A binder to this site on a cold-shock protein from Hyphomicrobiales must cover a surface that is mostly polar. Lysines, arginines and histidines alternate with acidic residues across its strands and loops, leaving only a few valines and isoleucines to bury, and any charge removed from water needs a partner in return. The binder here is an antibody Fv. All structures and changes in binding described below are computed, and none has been measured.

The target sequence is MCKGTVKHYDGRKGVGIVIPDNGGKDLIIDIKALDRAGLGSPAIGQTLEFDVETDRHGREFAVSLRLT

The starting Fv is VH: EVQLVESGGGLVQPGGSLRLSCEASEITISDNNMNWVRQAPGKGLEWVSIIFKEGDTDYADSVKGRFTISRDNSKNTMYLQMNSLRAEDTAVYYCARSGPGGTLPFWGQGTLVTVSS VL: QSVLTQPPSVSAAPGQKVTISCSGSSSFFEYQYVSWYQQLPGTAPKLLIYDNNKRASGIPDRFSGSKSGTSATLGITGLQTGDEADYYCGTLDIILDKLVFGGGTKLTVL

In silico complex, binder last:
Amino acid sequence: MCKGTVKHYDGRKGVGIVIPDNGGKDLIIDIKALDRAGLGSPAIGQTLEFDVETDRHGREFAVSLRLT
Amino acid sequence: EVQLVESGGGLVQPGGSLRLSCEASEITISDNNMNWVRQAPGKGLEWVSIIFKEGDTDYADSVKGRFTISRDNSKNTMYLQMNSLRAEDTAVYYCARSGPGGTLPFWGQGTLVTVSS
Amino acid sequence: QSVLTQPPSVSAAPGQKVTISCSGSSSFFEYQYVSWYQQLPGTAPKLLIYDNNKRASGIPDRFSGSKSGTSATLGITGLQTGDEADYYCGTLDIILDKLVFGGGTKLTVL
């Protein structure tokens, strides 16, 4: 269970960036996962809760997104 | 020590086909993301293809539809089948193992493919 | 498509410092991680720097990396004749999900 702040998003491309509260690397988020959860487009500066998984390239990725 | 050894390069006519091999030691091909990267003479590096440890694949637009990456896990070997070869495919072809985030910490020494009449 | 732009060449004298830039055209480049590769004449590339500023195993600390905004930089201090090589930046493009290299920079040590 991690928390972080939305730094950037592009709703057309379905990609966003979150800064984790723990000071780790910025994480890619799938903005379409927010839409599937009914959460809409996040605002820059908005706090999210999420789980961290790795993608097929081994990059850390924010999943299971939740508003706080 | 991790070693990647490419083979199968050579001279081929335009429109021809060639299959490259990359044999690995000290790593298991199927546990890793494996790449082909090429370098035309006097030119820069161009990423060509990846086979992910999960088995799915991806290609540069310049080779999509003509090249096929594959592996034989029993031989611990990755392949690049190159069809419909063109002069612009002339290059040294390297196999490379991905590290985290798509970095390439391990490279073979390359095999030369020359596409010429 | 993503383009990584590097100067074609740089030069400096032994013992001096040189920097090599890499700029990305993608709007997401600021959030991508840059790696740097050294290619000595007649050899395969070797990873120098990953995650913008972390040295790969065995790389001396006179090699450094940084990234700010749309630009990444490789720094080499205490320049040696053995550093004469081609240098490439690379990144995993967030949108394309593909590895992209810069055009390369030839370093000449005078």

Numbering is sequential along each chain. Antibody residues are labelled heavy or light, and unlabelled residues belong to the target. In the starting model, the heavy chain and CDR-L3 surround the loop bearing Arg56 and His57, while CDR-L1 lies over the strands near His8 and Ile17. Each variant is compared with the reference, the best design so far, which is initially the starting Fv.

Heavy Ser98→Ala removes a hydroxyl from a CDR-H3 residue that has no stable contact with the target. The predicted verdict is an equivalent binder, and the reference stands. The alanine makes no stable contact either, so the hydroxyl appears dispensable.

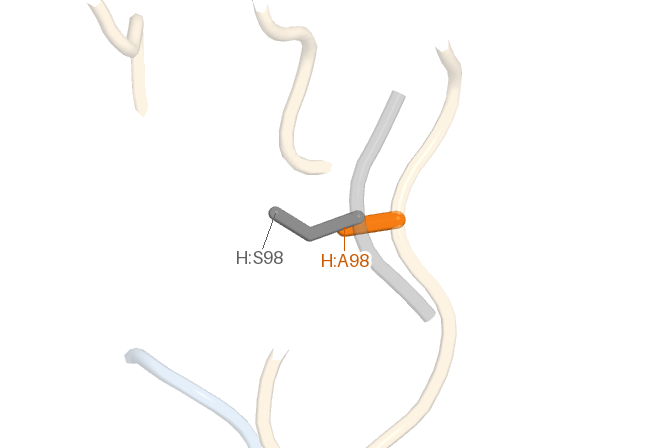
Heavy Ser98→Ala, with the old side chain gray and the new one orange; target residues, blue in the close-ups, are too distant to appear here. In every panel, a dashed line is a polar contact in that particular model; the text counts only contacts that most of the models share.

Heavy Phe52→Trp is next combined with light Asp97→Trp. The phenylalanine, in CDR-H2, rests against Arg56 and His57. The aspartate, in CDR-L3, forms salt bridges with Arg56 and Arg59 and a hydrogen bond to His57, although it lies near the like-charged Asp55. The predicted affinity trails that of the reference by a wide margin. No reliable pose emerges, so new contacts cannot be assigned. Losing a carboxylate between arginines is a plausible cause, as is crowding by the indoles.

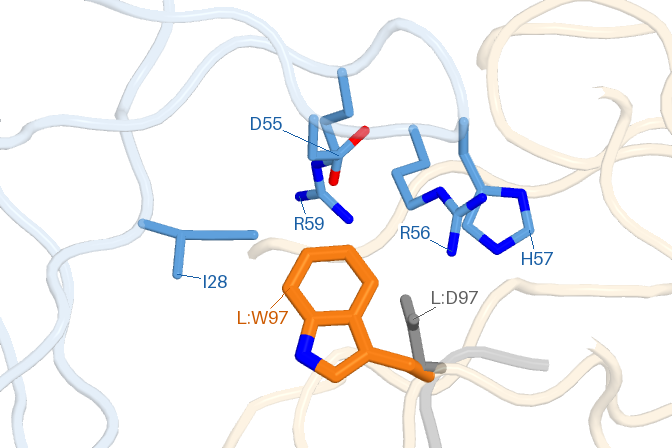
Light Asp97→Trp, with target Ile28, Asp55, Arg56, His57 and Arg59.

Another variant pairs light Asp97→Phe with light Leu92→Met, replacing both that carboxylate and a CDR-L3 leucine that lies against His57 and Arg59. Following these substitutions, the target is expected to be bound far worse than by the reference. The complex again cannot be modelled with confidence. The shared loss of the acid suggests that an aromatic ring is a poor replacement, though neither variant isolates it.

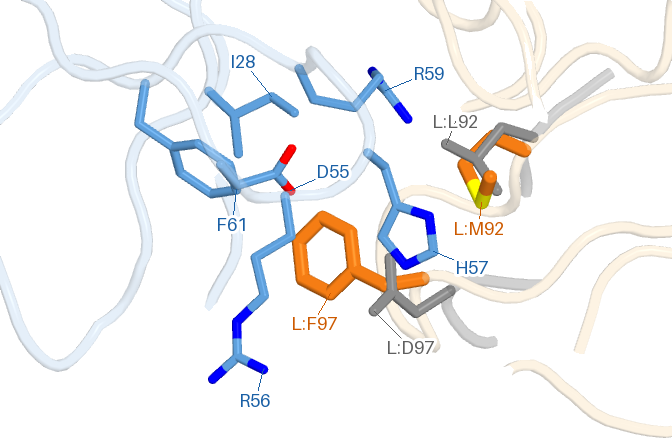
Light Asp97→Phe and Leu92→Met, with target Ile28, Asp55, Arg56, His57, Arg59 and Phe61.

Light Phe28→Gln replaces a CDR-L1 ring that covers His8, Asp10 and Val15. When it is introduced, the modelled complex is about as tight as before. The glutamine turns to Lys13, which also gains a hydrogen bond from light Ser27, while light Ile94 leaves Ile28 and light Ile95 leaves Lys13. In CDR-H3, the backbone hydrogen bond to His57 passes from heavy Gly101 to heavy Gly102, and heavy Gly101 bonds to Gly58 instead. These gains and losses may roughly cancel.

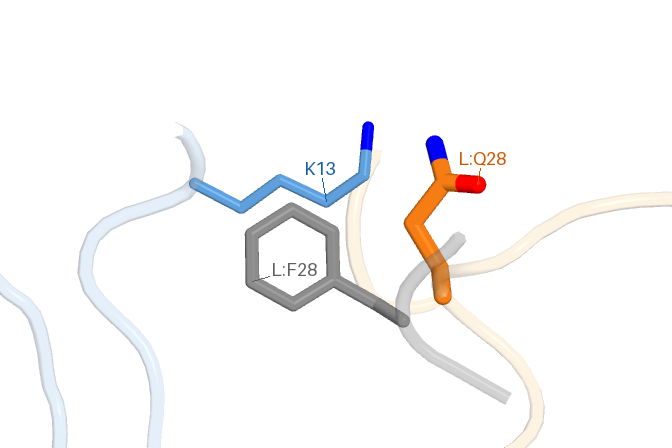
Light Phe28→Gln near target Lys13, with the previous binder superposed on the new pose.

Light Ile95→Val shortens a side chain touching Lys13 and Val15, and the accompanying light Asp97→Glu lengthens the acid between the arginines. The pair is predicted to give an equivalent binder. The valine retains only Lys13. The glutamate keeps the salt bridge with Arg59 and has a backbone hydrogen bond to His57, but no longer pairs with Arg56 or approaches Asp55; heavy Asp56 meanwhile settles closer against Arg56. Preserving the charge may be why this replacement is tolerated.

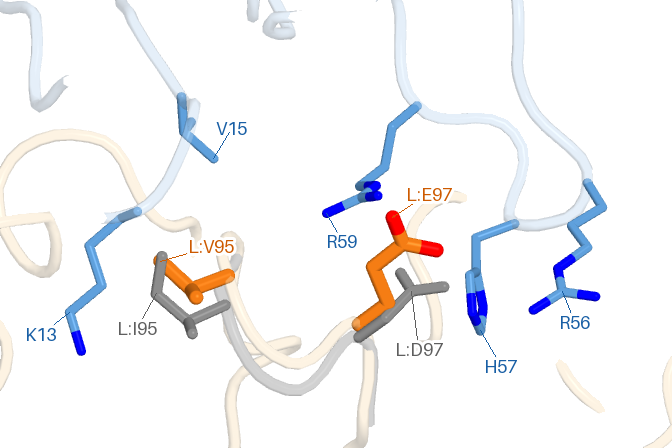
Light Asp97→Glu and Ile95→Val, with target Lys13, Val15, Arg56, His57 and Arg59.

Heavy Phe52→Trp returns with heavy Gly99→Asn, enlarging both the ring against Arg56 and His57 and a CDR-H3 residue that only grazes His57. The computed affinity falls below that of the reference. The tryptophan keeps the ring's partners, while the asparagine finds none. Light Tyr31 gains contact with Asp26 and light Asp97 moves away from Asp55, but heavy Asn33 loses its hydrogen bond to the Arg56 backbone and light Asp51 its salt bridge with Lys25. Either substitution could have displaced these polar pairs.

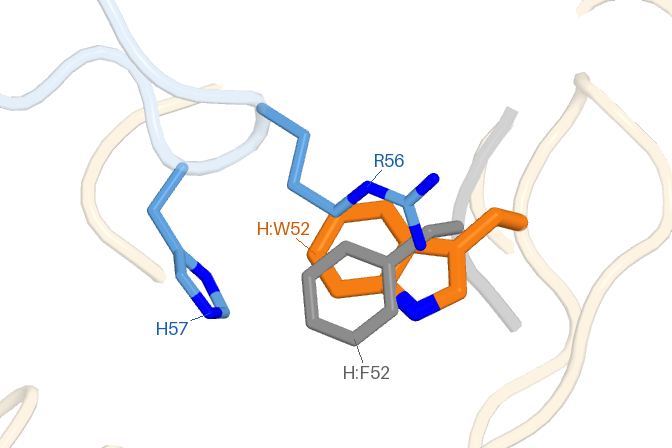
Heavy Phe52→Trp, with target Arg56 and His57.

Heavy Asn33→Glu and heavy Phe52→Ala alter the CDR-H1 amide that bonds to the Arg56 backbone and remove the ring beside it. With both in place, the target is predicted to be bound less well. The glutamate lies along Arg56, forms a salt bridge with it and hydrogen-bonds to His57, whereas the alanine scarcely reaches Arg56. Heavy Asp56 and light Asp97 both lose their salt bridges to that arginine, and the latter also loses its hydrogen bond to His57. The added acid seems to compete with existing partners rather than supplement them, and the missing ring may add to the cost.

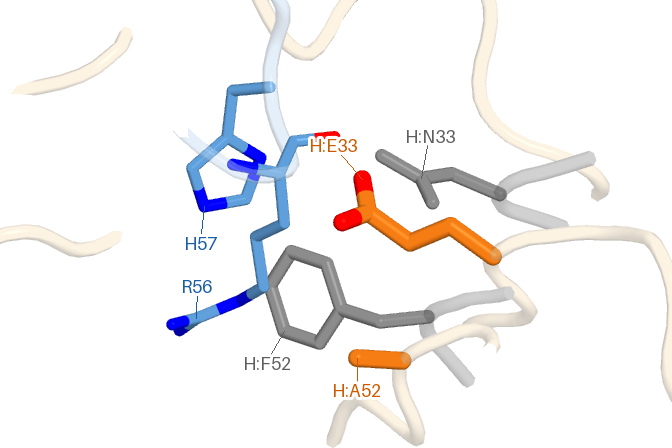
Heavy Asn33→Glu and Phe52→Ala, with target Arg56 and His57.

Light Tyr31→Phe removes the hydroxyl from a ring lying over Lys7, His8 and Ile17, while light Leu92→Tyr enlarges the side chain against His57 and Arg59. When they are introduced together, the predicted complex is much weaker. Its geometry is too uncertain to interpret. A tyrosine may not fit the leucine's space, but a role for the lost hydroxyl cannot be excluded.

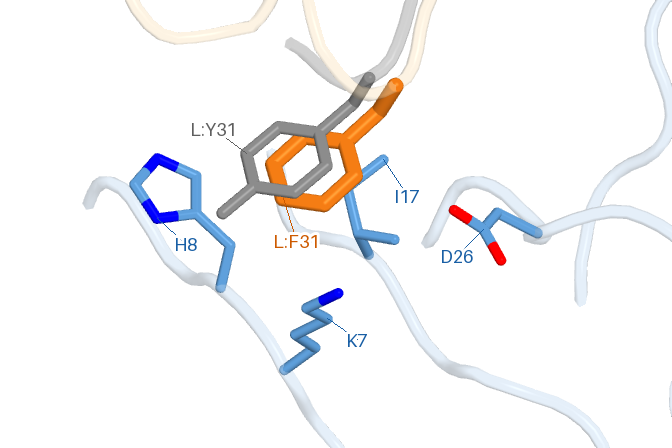
Light Tyr31→Phe, with target Lys7, His8, Ile17 and Asp26.

Heavy Pro100→Val changes a CDR-H3 residue in marginal contact with His57, and light Ile95→Arg puts a charge on the side chain that meets Lys13 and Val15. The computed verdict is a binder on a par with the reference. The valine only brushes His57 and Gly58, and the arginine has no lasting partner. Light Phe28 shifts from His8 and Asp10 toward Lys13, light Tyr31 reaches Val15, and heavy Gly102 gains a backbone hydrogen bond with His57. This edge of the interface apparently rearranges at little cost.

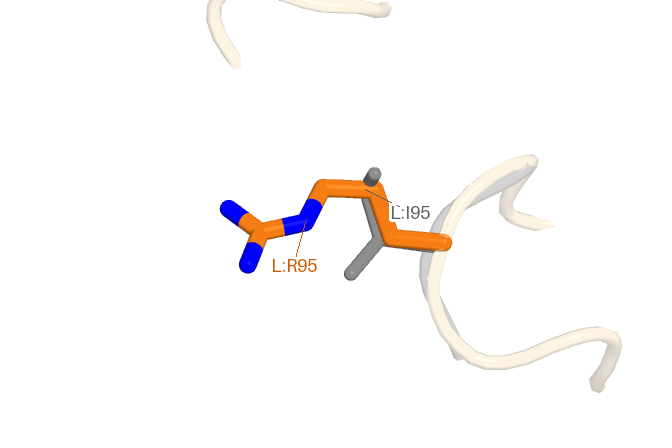
Light Ile95→Arg, with the previous binder superposed on the new pose and no target residue near enough to draw.

Light Phe28→Ile, at the ring over His8, Asp10 and Val15, is combined with light Gln32→Met, at a position without stable target contact. The predicted affinity roughly equals that of the reference. The isoleucine touches Lys13 instead, and the methionine remains unengaged, which suggests again that the ring's contacts are replaceable.

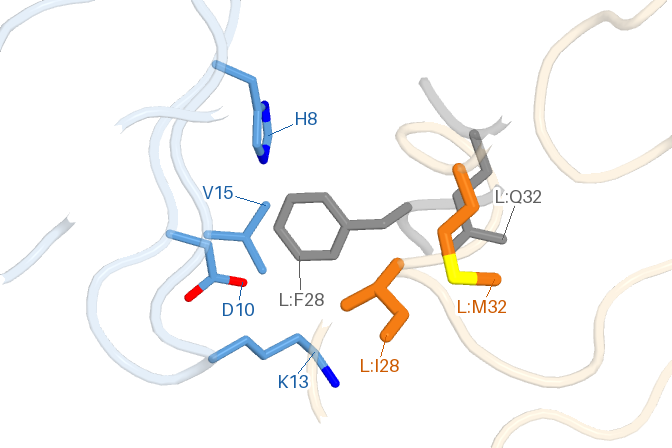
Light Phe28→Ile and Gln32→Met, with target His8, Asp10, Lys13 and Val15.

Light Phe28→Leu exchanges the same ring for another aliphatic group, this time alone. The target is expected to be bound about as well as by the reference. The leucine keeps His8 and Val15 but not Asp10, and light Asp97 loses its hydrogen bond to His57. Aromaticity seems unnecessary here.

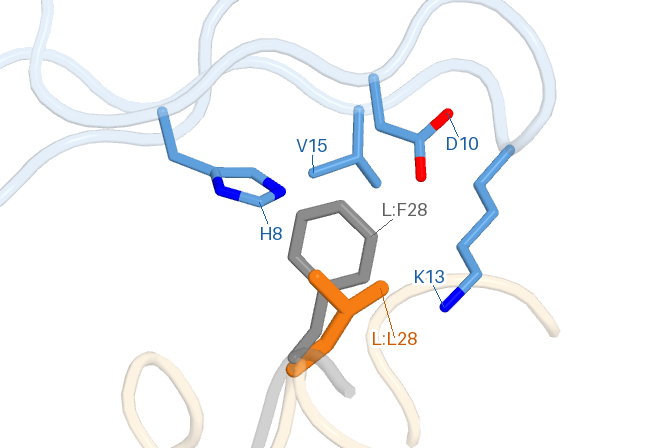
Light Phe28→Leu, with target His8, Asp10, Lys13 and Val15.

Heavy Glu54→Gly deletes a CDR-H2 side chain that only skims Arg56. With this substitution the modelled complex is tighter, and the variant becomes the reference. The glycine has no stable target contact, so the contacts do not explain the gain. It may ease the loop's conformation, or remove a poorly paired charge near heavy Asp56.

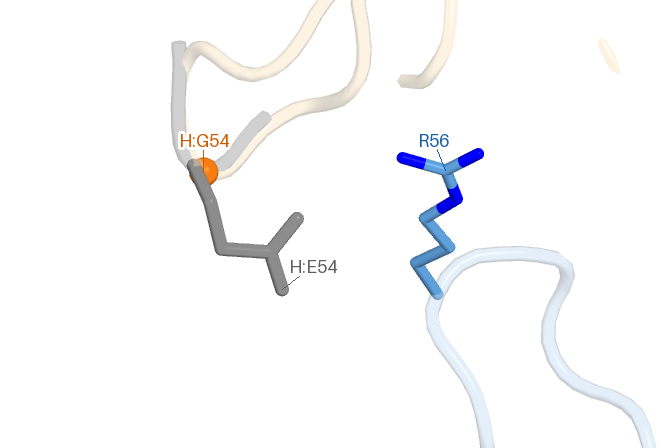
Heavy Glu54→Gly, with target Arg56.

On this background, heavy Phe52→Leu replaces the ring against Arg56 and His57. The prediction is an impaired binder, and the reference is retained. The leucine reaches Arg56 but not His57, and heavy Asp56 loses its salt bridge with Arg56. Since this substitution stands alone, it directly supports a preference for phenylalanine, whose flat face probably helps position the arginine. The variants carrying alanine or tryptophan here are consistent with a need for a ring of this size.

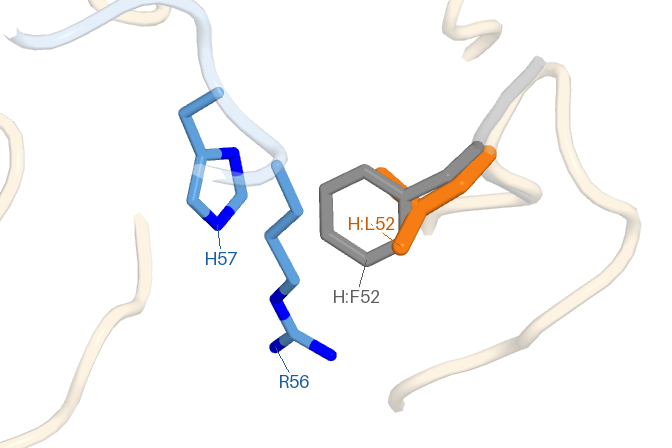
Heavy Phe52→Leu, with target Arg56 and His57.

Heavy Asn33→Asp changes the amide bonded to the Arg56 backbone, and light Asp93→Asn neutralizes a CDR-L3 residue at the fringe of Arg59. Their predicted affinity trails that of the reference. Both new side chains make only glancing contact with their respective arginines, and the backbone hydrogen bond is gone. A carboxylate cannot donate to a backbone carbonyl as an amide can, which may account for the loss, although the light-chain change could contribute.

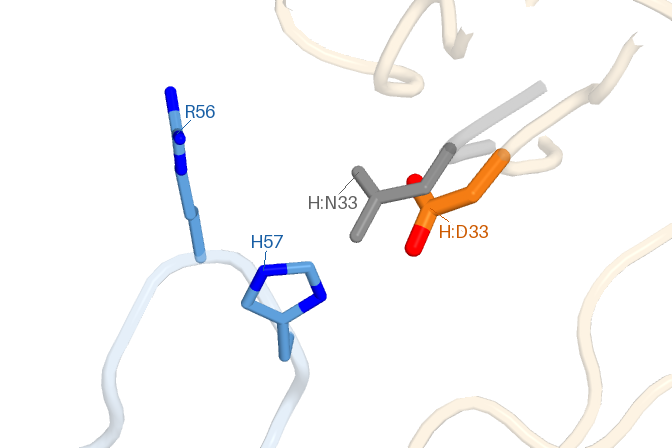
Heavy Asn33→Asp, with target Arg56 and His57.

Heavy Ser98→Ala, at a position without stable contact, reappears with heavy Gly101→Tyr, at a residue that lightly touches His57 and Arg59 in the reference. Following these substitutions, the target is predicted to be bound better, and both are carried forward. The tyrosine lies against Lys25, Gly58 and Arg59, has a backbone-to-backbone hydrogen bond with His57, and hydrogen-bonds to the Glu60 backbone. Light Tyr33 also gains a bond to the Asp26 backbone. Because the alanine still has no partner and was neutral alone in the starting Fv, the tyrosine is the likelier cause: its ring suits the long aliphatic stems of lysine and arginine, and its hydroxyl suits an exposed backbone.

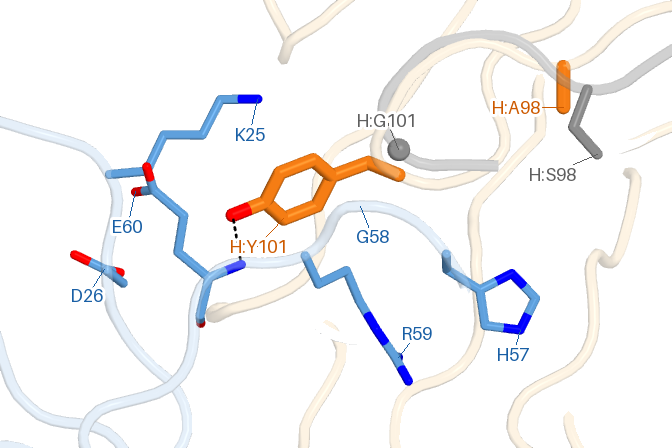
Heavy Gly101→Tyr and Ser98→Ala, with target Lys25, Asp26, His57, Gly58, Arg59 and Glu60.

Heavy Gly99→Leu and heavy Thr103→Val make CDR-H3 more hydrophobic; the glycine grazes His57, and the threonine has no stable target contact. When both are introduced, the computed complex is tighter, and this variant becomes the reference. The leucine still only grazes His57 and the valine finds no partner, so direct contacts offer no explanation. Better packing within the loop is possible, but neither substitution can be credited separately.

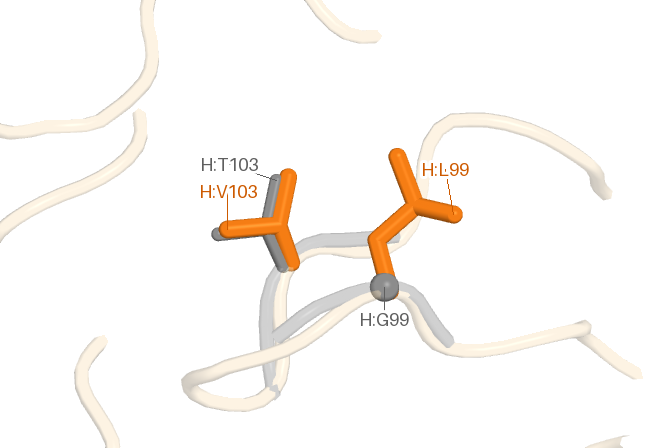
Heavy Gly99→Leu and Thr103→Val, with no target residue close enough to be drawn.

This last variant is the best overall, with a confidently modelled interface and predicted binding far better than that of the starting Fv. It carries heavy Glu54→Gly, Ser98→Ala, Gly99→Leu, Gly101→Tyr and Thr103→Val, and its light chain is unchanged.

Its sequence is VH: EVQLVESGGGLVQPGGSLRLSCEASEITISDNNMNWVRQAPGKGLEWVSIIFKGGDTDYADSVKGRFTISRDNSKNTMYLQMNSLRAEDTAVYYCARALPYGVLPFWGQGTLVTVSS VL: QSVLTQPPSVSAAPGQKVTISCSGSSSFFEYQYVSWYQQLPGTAPKLLIYDNNKRASGIPDRFSGSKSGTSATLGITGLQTGDEADYYCGTLDIILDKLVFGGGTKLTVL

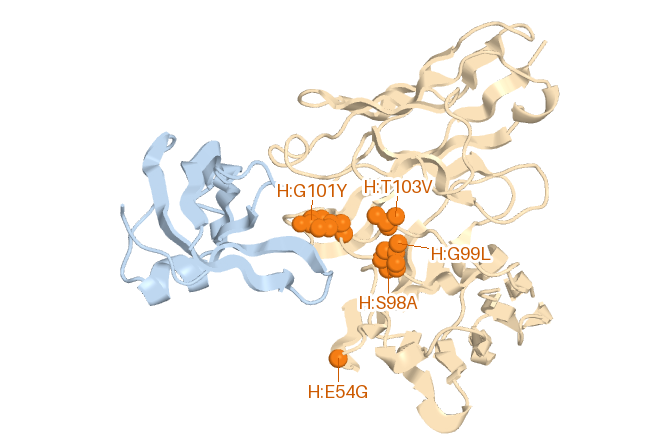
The final complex, with the target pale blue, the binder pale orange and side chains that differ from the start shown as orange spheres.

The predictions favor a binder that closely surrounds the target segment from Arg56 to Glu60. That calls for phenylalanine at heavy 52, an amide at heavy 33, acids at heavy 56 and light 97, and a tyrosine at heavy 101 reaching from Lys25 to the Glu60 backbone. Light Tyr33 and light Asp51 hold Lys25 in the final model, though neither is varied. Light Leu92 and light Tyr31 are best retained, on the evidence of paired substitutions only, whereas light 28 and light 95 tolerate varied side chains. Away from direct contact, the predictions favor glycine at heavy 54 and the hydrophobic pair at heavy 99 and 103. They disfavor resizing the ring at heavy 52, and variants that put an aromatic at light 97 or an additional acid at heavy 33, where Arg56 already has its partners.